The target is the crossover junction endodeoxyribonuclease RusA from Idiomarina.

Target sequence: MITIELPFPPSTNTYYRNVRVGNRQMTKISQRGRKFRDECYWLLKQQRVCHKLSHSLRVTITLHPPTNQRRDLDNFNKALLDVMTHAGVYEDDSQIDHLTVIRSAVAKPGRVQVIIEPMGET

Starting minibinder sequence: QLIEYNVIPLDRDGNEIDLFRVTIPREEAARVLARIVTLVLERPDVFAVLVDSDEGHVVVERQ

Co-folded model of the target and the binder:
């Protein structure tokens, strides 16, 4: 079981930008997304959780938003999964066979807890 | 007020070739970015330039 603490992420629509290049619509990481990903890279290495896990995973995300503003529960998944994949916590987010996302108490500053477990230990 | 921009040259397939971070006063941004984009588009491997900031983005294509 791995427990990770990260800053509260930008929403998917803030983390990524849709851009048009020629006749193509492409998804690219935004400037805000790059800043978050670079910060999380350092934090994940410091927490010593970058083990390139290669097996089936159960992932639990507990959100501690910075305010009581209403937010769709699933708006933050892509940023969190991308930064953990990028840092090498696991090899690929397709390994995640069970994903749980929980809205919890406000924290100042906002943060998230991520728990990663082998699938099949329940 | 100073604004940070990512200036990203793209190839024909939309792949990022490079990344330049520049910080420019708001009142000068349009002039300075136009010059930077013009210079970047002179590179033969550059098809387009993506300029990105917290306020939005623009893509300037060769053509």

All structures and outcomes described here are computed predictions, and none has been checked by experiment.

The first mutant makes two edits to the binder's strands, L50->H and E61->F. In the starting design, our first incumbent, L50 rests against target V19, and E61 hydrogen-bonds to the backbone of target G22. Predicted binding is greatly reduced, and both edits are dropped. The mutant has no reliable placement on the target. A more polar residue at 50 or the loss of the hydrogen bond at 61 could be responsible.

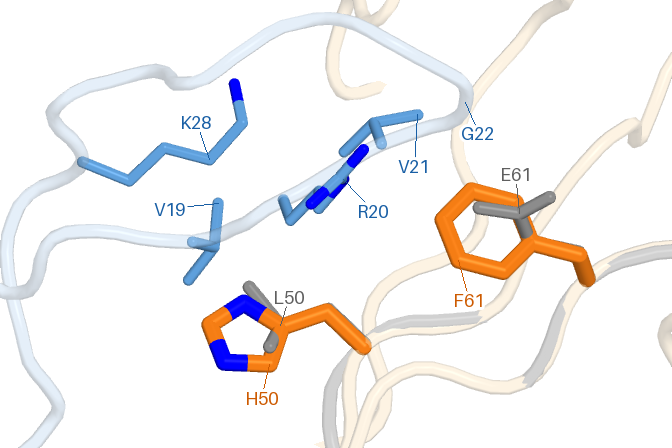
L50->H and E61->F are overlaid on the incumbent's pose near target V19, G22 and K28, with old side chains gray, new ones orange and target residues blue. The close-ups each come from a single predicted structure, whose polar contacts are dashed; the discussion ignores those that don't recur across predictions.

Next come R12->H and H57->F. Binder R12, in a loop, only grazes target R24, while H57, on the fourth strand, lies against target R17 and V19. This mutant is predicted to bind more tightly and becomes the incumbent. Both new residues keep the old contacts, and binder V59 now also meets target V19. The less polar phenyl ring probably suits the valine and the arginine's hydrocarbon stem, though neither edit is tested alone.

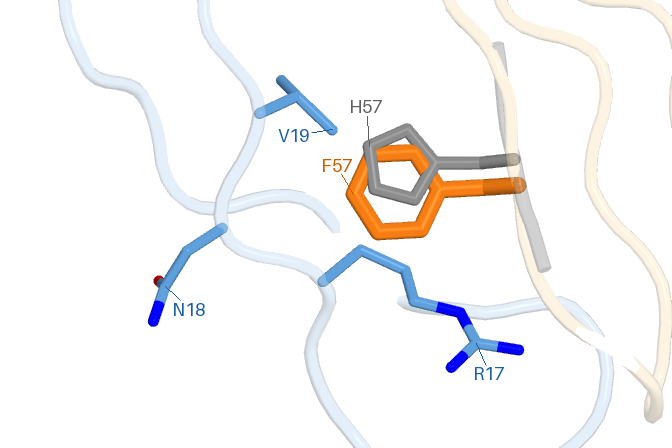
H57->F is shown beside target R17, N18 and V19.

L50->N replaces a third-strand leucine that now leans on target K28. The edit is predicted to destabilize the complex severely, so leucine stays. No convincing bound arrangement emerges. Asparagine is similar in size but polar, suggesting that this position needs a hydrophobic side chain.

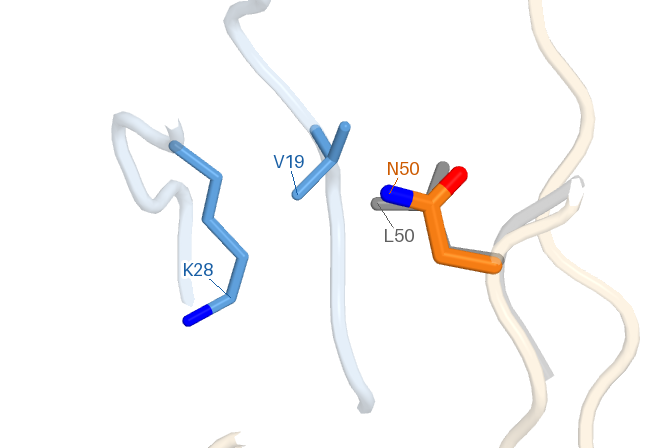
L50->N is shown with target V19 and K28.

L19->Y and E61->G alter a loop leucine touching target R34 and the glutamate bonded to the backbone of target G22. The mutant is predicted to bind far more weakly and is set aside. Its position on the target is uncertain. Glycine cannot make the side-chain hydrogen bond and may loosen the strand, while tyrosine may crowd target R34.

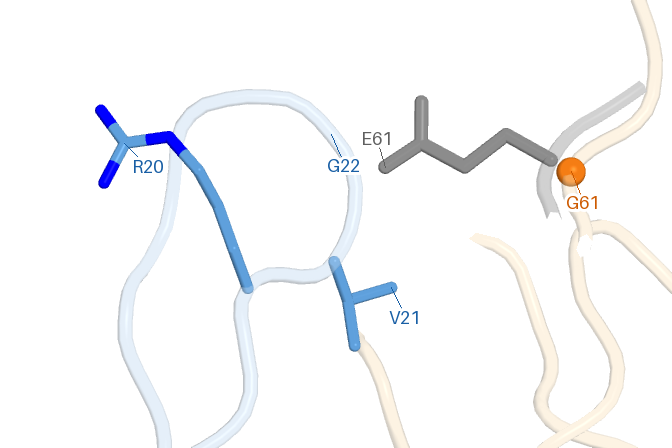
E61->G appears next to target R20, V21 and G22.

G56->P changes a fourth-strand glycine that just brushes target R17. Predicted binding falls sharply, and glycine is retained. Proline makes no lasting target contact, and the binder loses three interactions elsewhere: the N6 hydrogen bond to target Q31, and both the D52 salt bridge and the S53 backbone hydrogen bond to target R17. Proline's restricted backbone likely distorts the hairpin that presents D52 and S53.

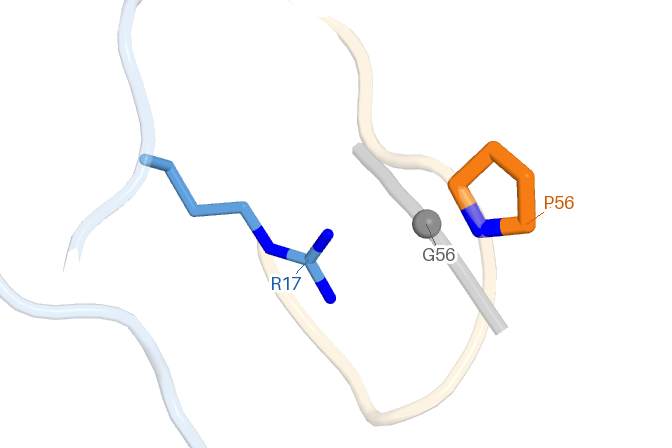
G56->P is shown near target R17.

On the third strand, S53->E replaces a serine joined to target R17 by a backbone hydrogen bond. Predicted binding is reduced, so the incumbent stands. E53 only skims target Q31. Binder D52 and D54 gain packing against target Q31 and R32, respectively, but N6 loses its hold on Q31 and D52 its salt bridge to R17. The longer side chain seems to disturb its neighbors, even though its charge complements this basic surface.

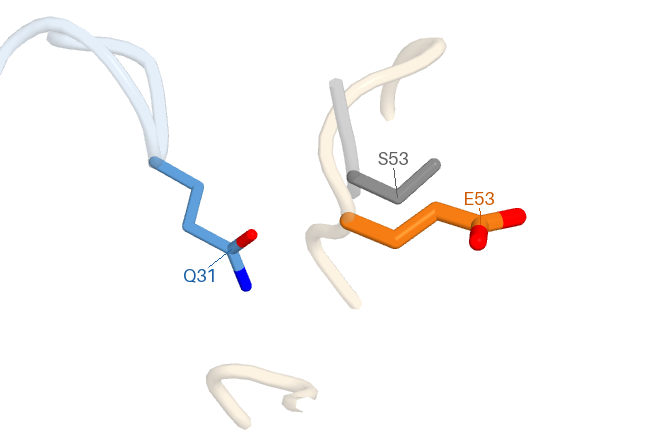
S53->E is drawn with target Q31.

E16->Q neutralizes a loop glutamate that lies along target K28 and forms a salt bridge with target R34. The complex is predicted to be much less stable, and the edit is discarded. The mutant cannot be placed with confidence. Because glutamine nearly preserves the shape, the negative charge is probably what matters.

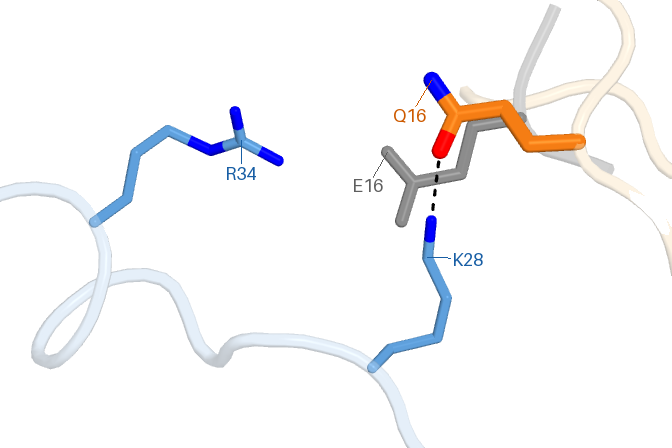
E16->Q appears with target K28 and R34.

L10->K edits a first-strand leucine nestled against target V21 and K28. Much weaker binding is predicted, leaving the incumbent in place. There is no dependable bound structure to inspect, but lysine would put a charge against the valine and near another lysine, both plausibly unfavorable.

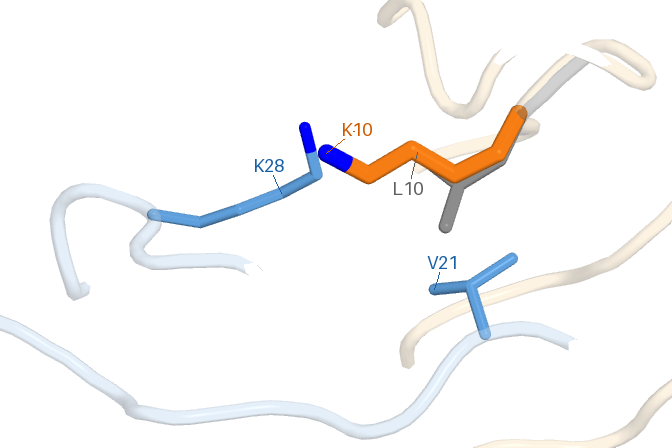
L10->K is overlaid on the incumbent's pose beside target V21 and K28.

E16->K reverses the charge of the loop glutamate that contacts target K28 and R34. This is predicted to destabilize the complex greatly, and E16 remains. No clear binding mode is found. Lysine, like glutamine, cannot form the salt bridge, and it may also repel both basic target residues.

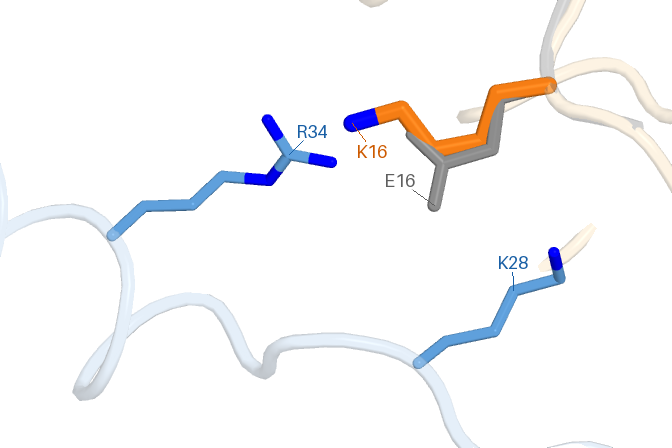
E16->K is overlaid on the incumbent's pose near target K28 and R34.

N6->D changes a first-strand asparagine that touches and hydrogen-bonds to target Q31. Predicted binding is improved, making this the new incumbent. D6 keeps both interactions and adds a salt bridge to target R34. Nearby, binder D52 also pairs with R34, while binder E16 switches its salt bridge from R34 to target K28. Aspartate likely helps by adding complementary charge with almost no change in shape.

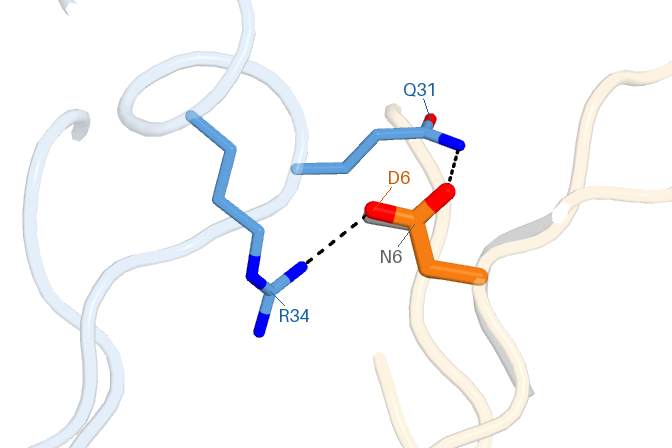
N6->D is shown with target Q31 and R34.

F57->Y adds a hydroxyl to the ring covering target R17 and V19. Predicted binding is essentially unchanged, so phenylalanine is kept. Tyrosine preserves the packing and hydrogen-bonds to the backbone of target R20. Binder H12 gains a backbone hydrogen bond to target R24 and D54 meets target R32, while D52 leaves target S30. The new hydrogen bonds may only repay the cost of taking polar groups out of water.

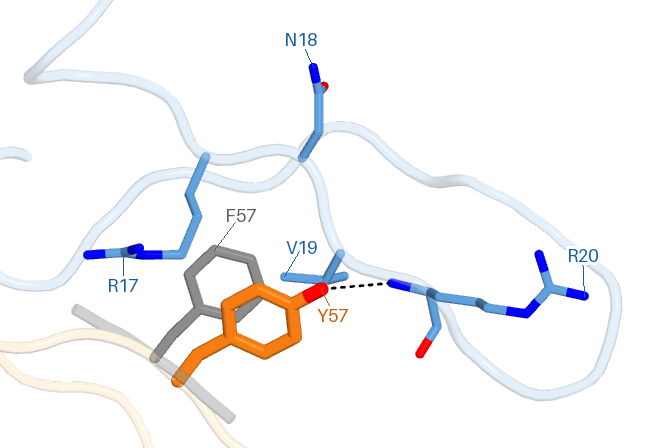
F57->Y appears alongside target R17, V19 and R20.

L10->K is now tried in the incumbent carrying D6, where the leucine still contacts target V21 and K28. The mutant is predicted to bind far more weakly and is rejected. Again it has no trustworthy placement, so the added acid apparently cannot offset a lysine at this hydrophobic contact.

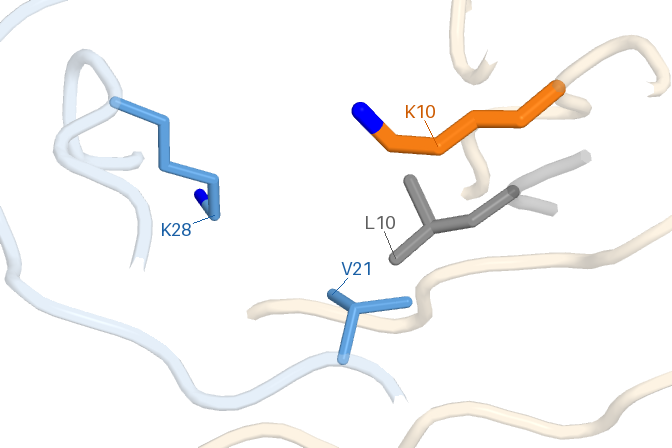
L10->K is drawn with target V21 and K28.

R21->K swaps a second-strand arginine that has only glancing contact with target Q31, R34 and K35. The edit leaves predicted binding about the same and is not carried forward. Lysine makes no persistent target contact, suggesting that the arginine has little to lose.

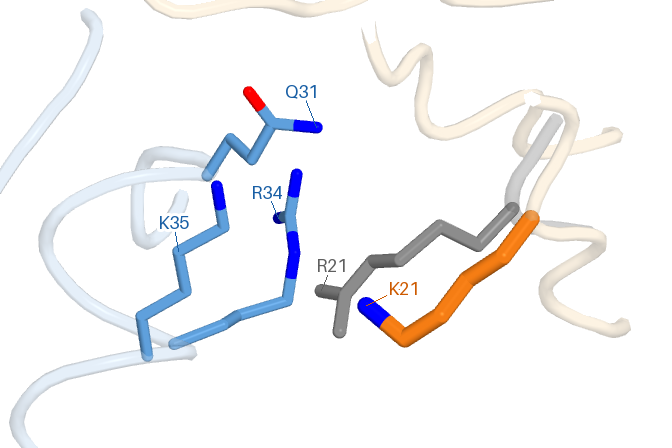
R21->K is shown near target Q31, R34 and K35.

L10->V and L19->N replace two binder leucines, the first against target V21 and K28, the second now scarcely reaching target R34. Together they are predicted to destabilize the complex strongly, and neither is kept. V10 loses K28 and only grazes V21, while N19 stays marginal. Binder L50 gains packing against target K28, and D52 a backbone hydrogen bond to target Q31. Valine's shorter reach is a plausible cause, but a role for position 19 cannot be excluded.

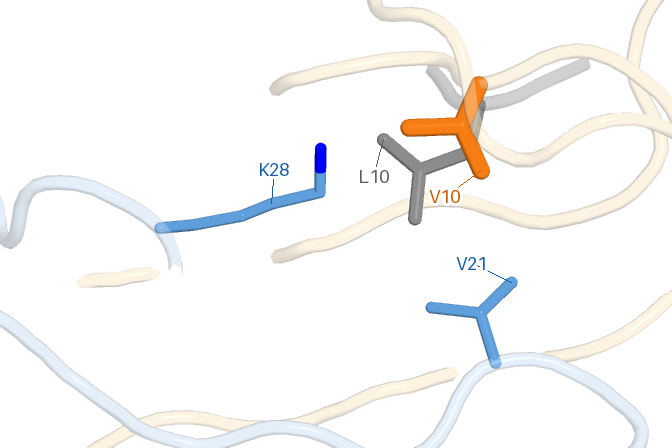
L10->V appears beside target V21 and K28.

E61->Q removes the charge from the fourth-strand residue bonded to the backbone of target G22. The predicted stability of the complex holds level, and the incumbent keeps E61. Glutamine makes the same hydrogen bond, so charge appears dispensable here, unlike at position 16.

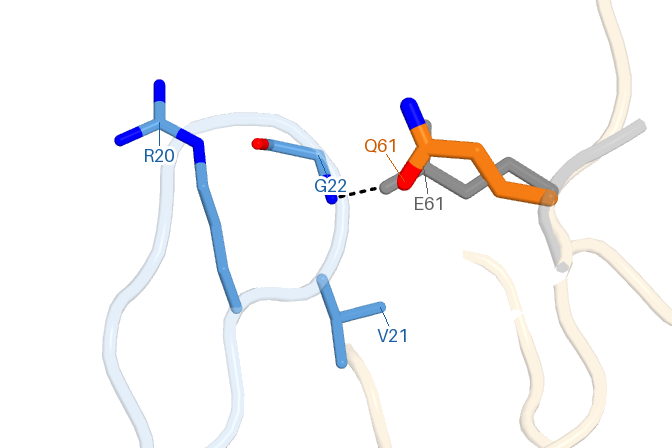
E61->Q is shown with target R20, V21 and G22.

L50->F enlarges a leucine that, in this incumbent, only lightly touches target V19, K28 and R34. The edit is predicted to stabilize the complex and is adopted. F50 packs against target R17, V19 and K28. The larger hydrophobic ring probably fills space that leucine leaves open, consistent with the poor results for the mutants carrying polar residues here.

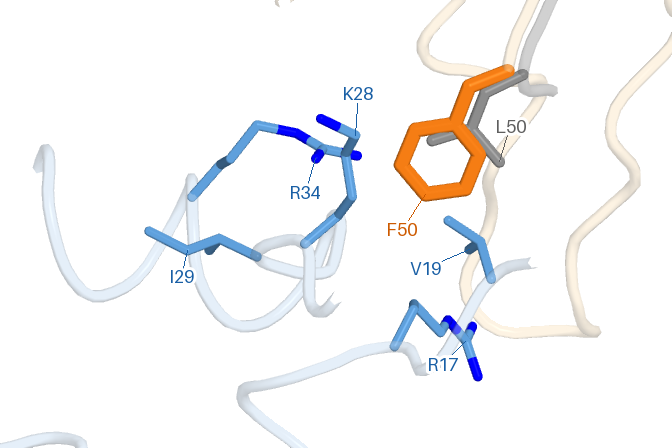
L50->F is drawn among target R17, V19, K28 and R34.

Q1->G trims the binder's first residue, which has no regular contact with the target. Predicted binding is unchanged, and Q1 stays. Glycine makes no lasting contact either, as expected for a terminus away from the interface.

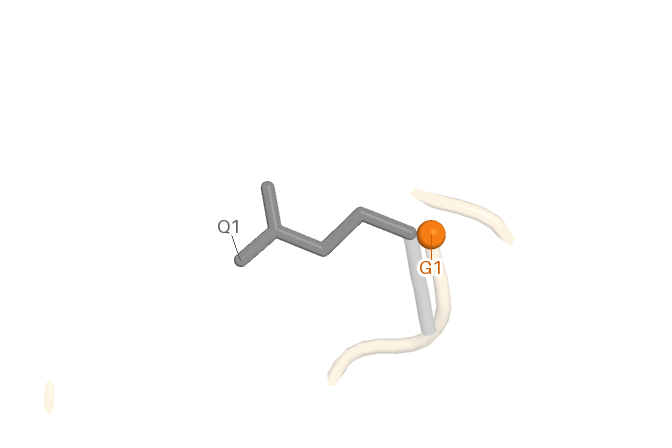
Q1->G is shown with no target residue close enough to draw.

I8->Q replaces a first-strand isoleucine lying against target R34. The mutant is predicted to bind more weakly, so isoleucine is retained. Q8 hydrogen-bonds to R34, but binder D52 loses its salt bridge to that arginine. Isoleucine's nonpolar surface may help hold the arginine where the binder's acids can reach it.

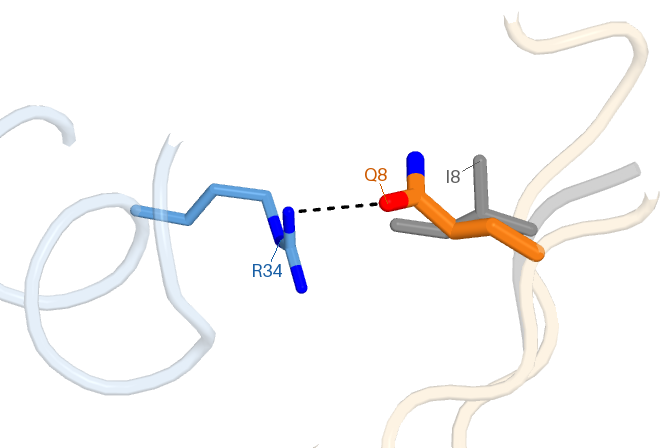
I8->Q appears next to target R34.

The best design carries N6->D, R12->H, L50->F and H57->F. It has a confidently modelled interface and is predicted to bind far more tightly than the starting design.

Final sequence: QLIEYDVIPLDHDGNEIDLFRVTIPREEAARVLARIVTLVLERPDVFAVFVDSDEGFVVVERQ

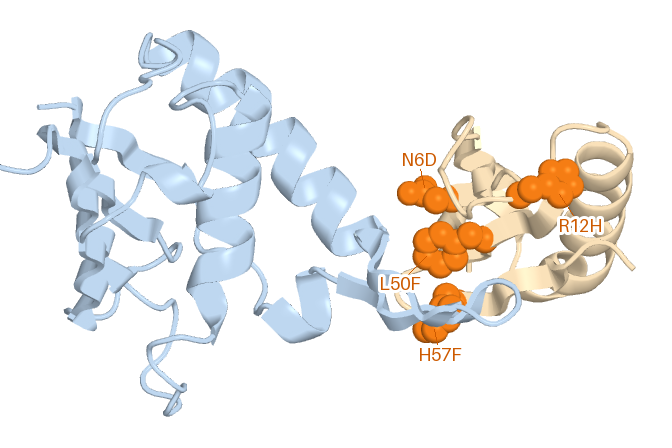
The whole final complex shows the target in pale blue and the binder in pale orange, with side chains that differ from the start as orange spheres.

Against this target, the predictions favor hydrophobic cover for V19, V21 and the stems of R17 and K28. Binder L10, F50 and F57 supply it, supported by F47 and V59. Phenylalanine is preferred to leucine at 50, and either phenylalanine or tyrosine serves at 57. They also favor well-placed acids: binder D6, E16 and D52 pair with target R34, K28 and R17, with nonpolar I8 alongside R34. At binder position 61, glutamate and glutamine both reach the backbone of target G22.

The predictions disfavor lysine at binder position 10, polar amides at 8 or 50, loss of the negative charge at 16, glutamate at 53 and proline at 56. Shortening L10 or removing the polar group at 61 is also suspect, though seen only in paired edits. A new charge or hydrogen bond is most promising when it leaves the surrounding packing intact.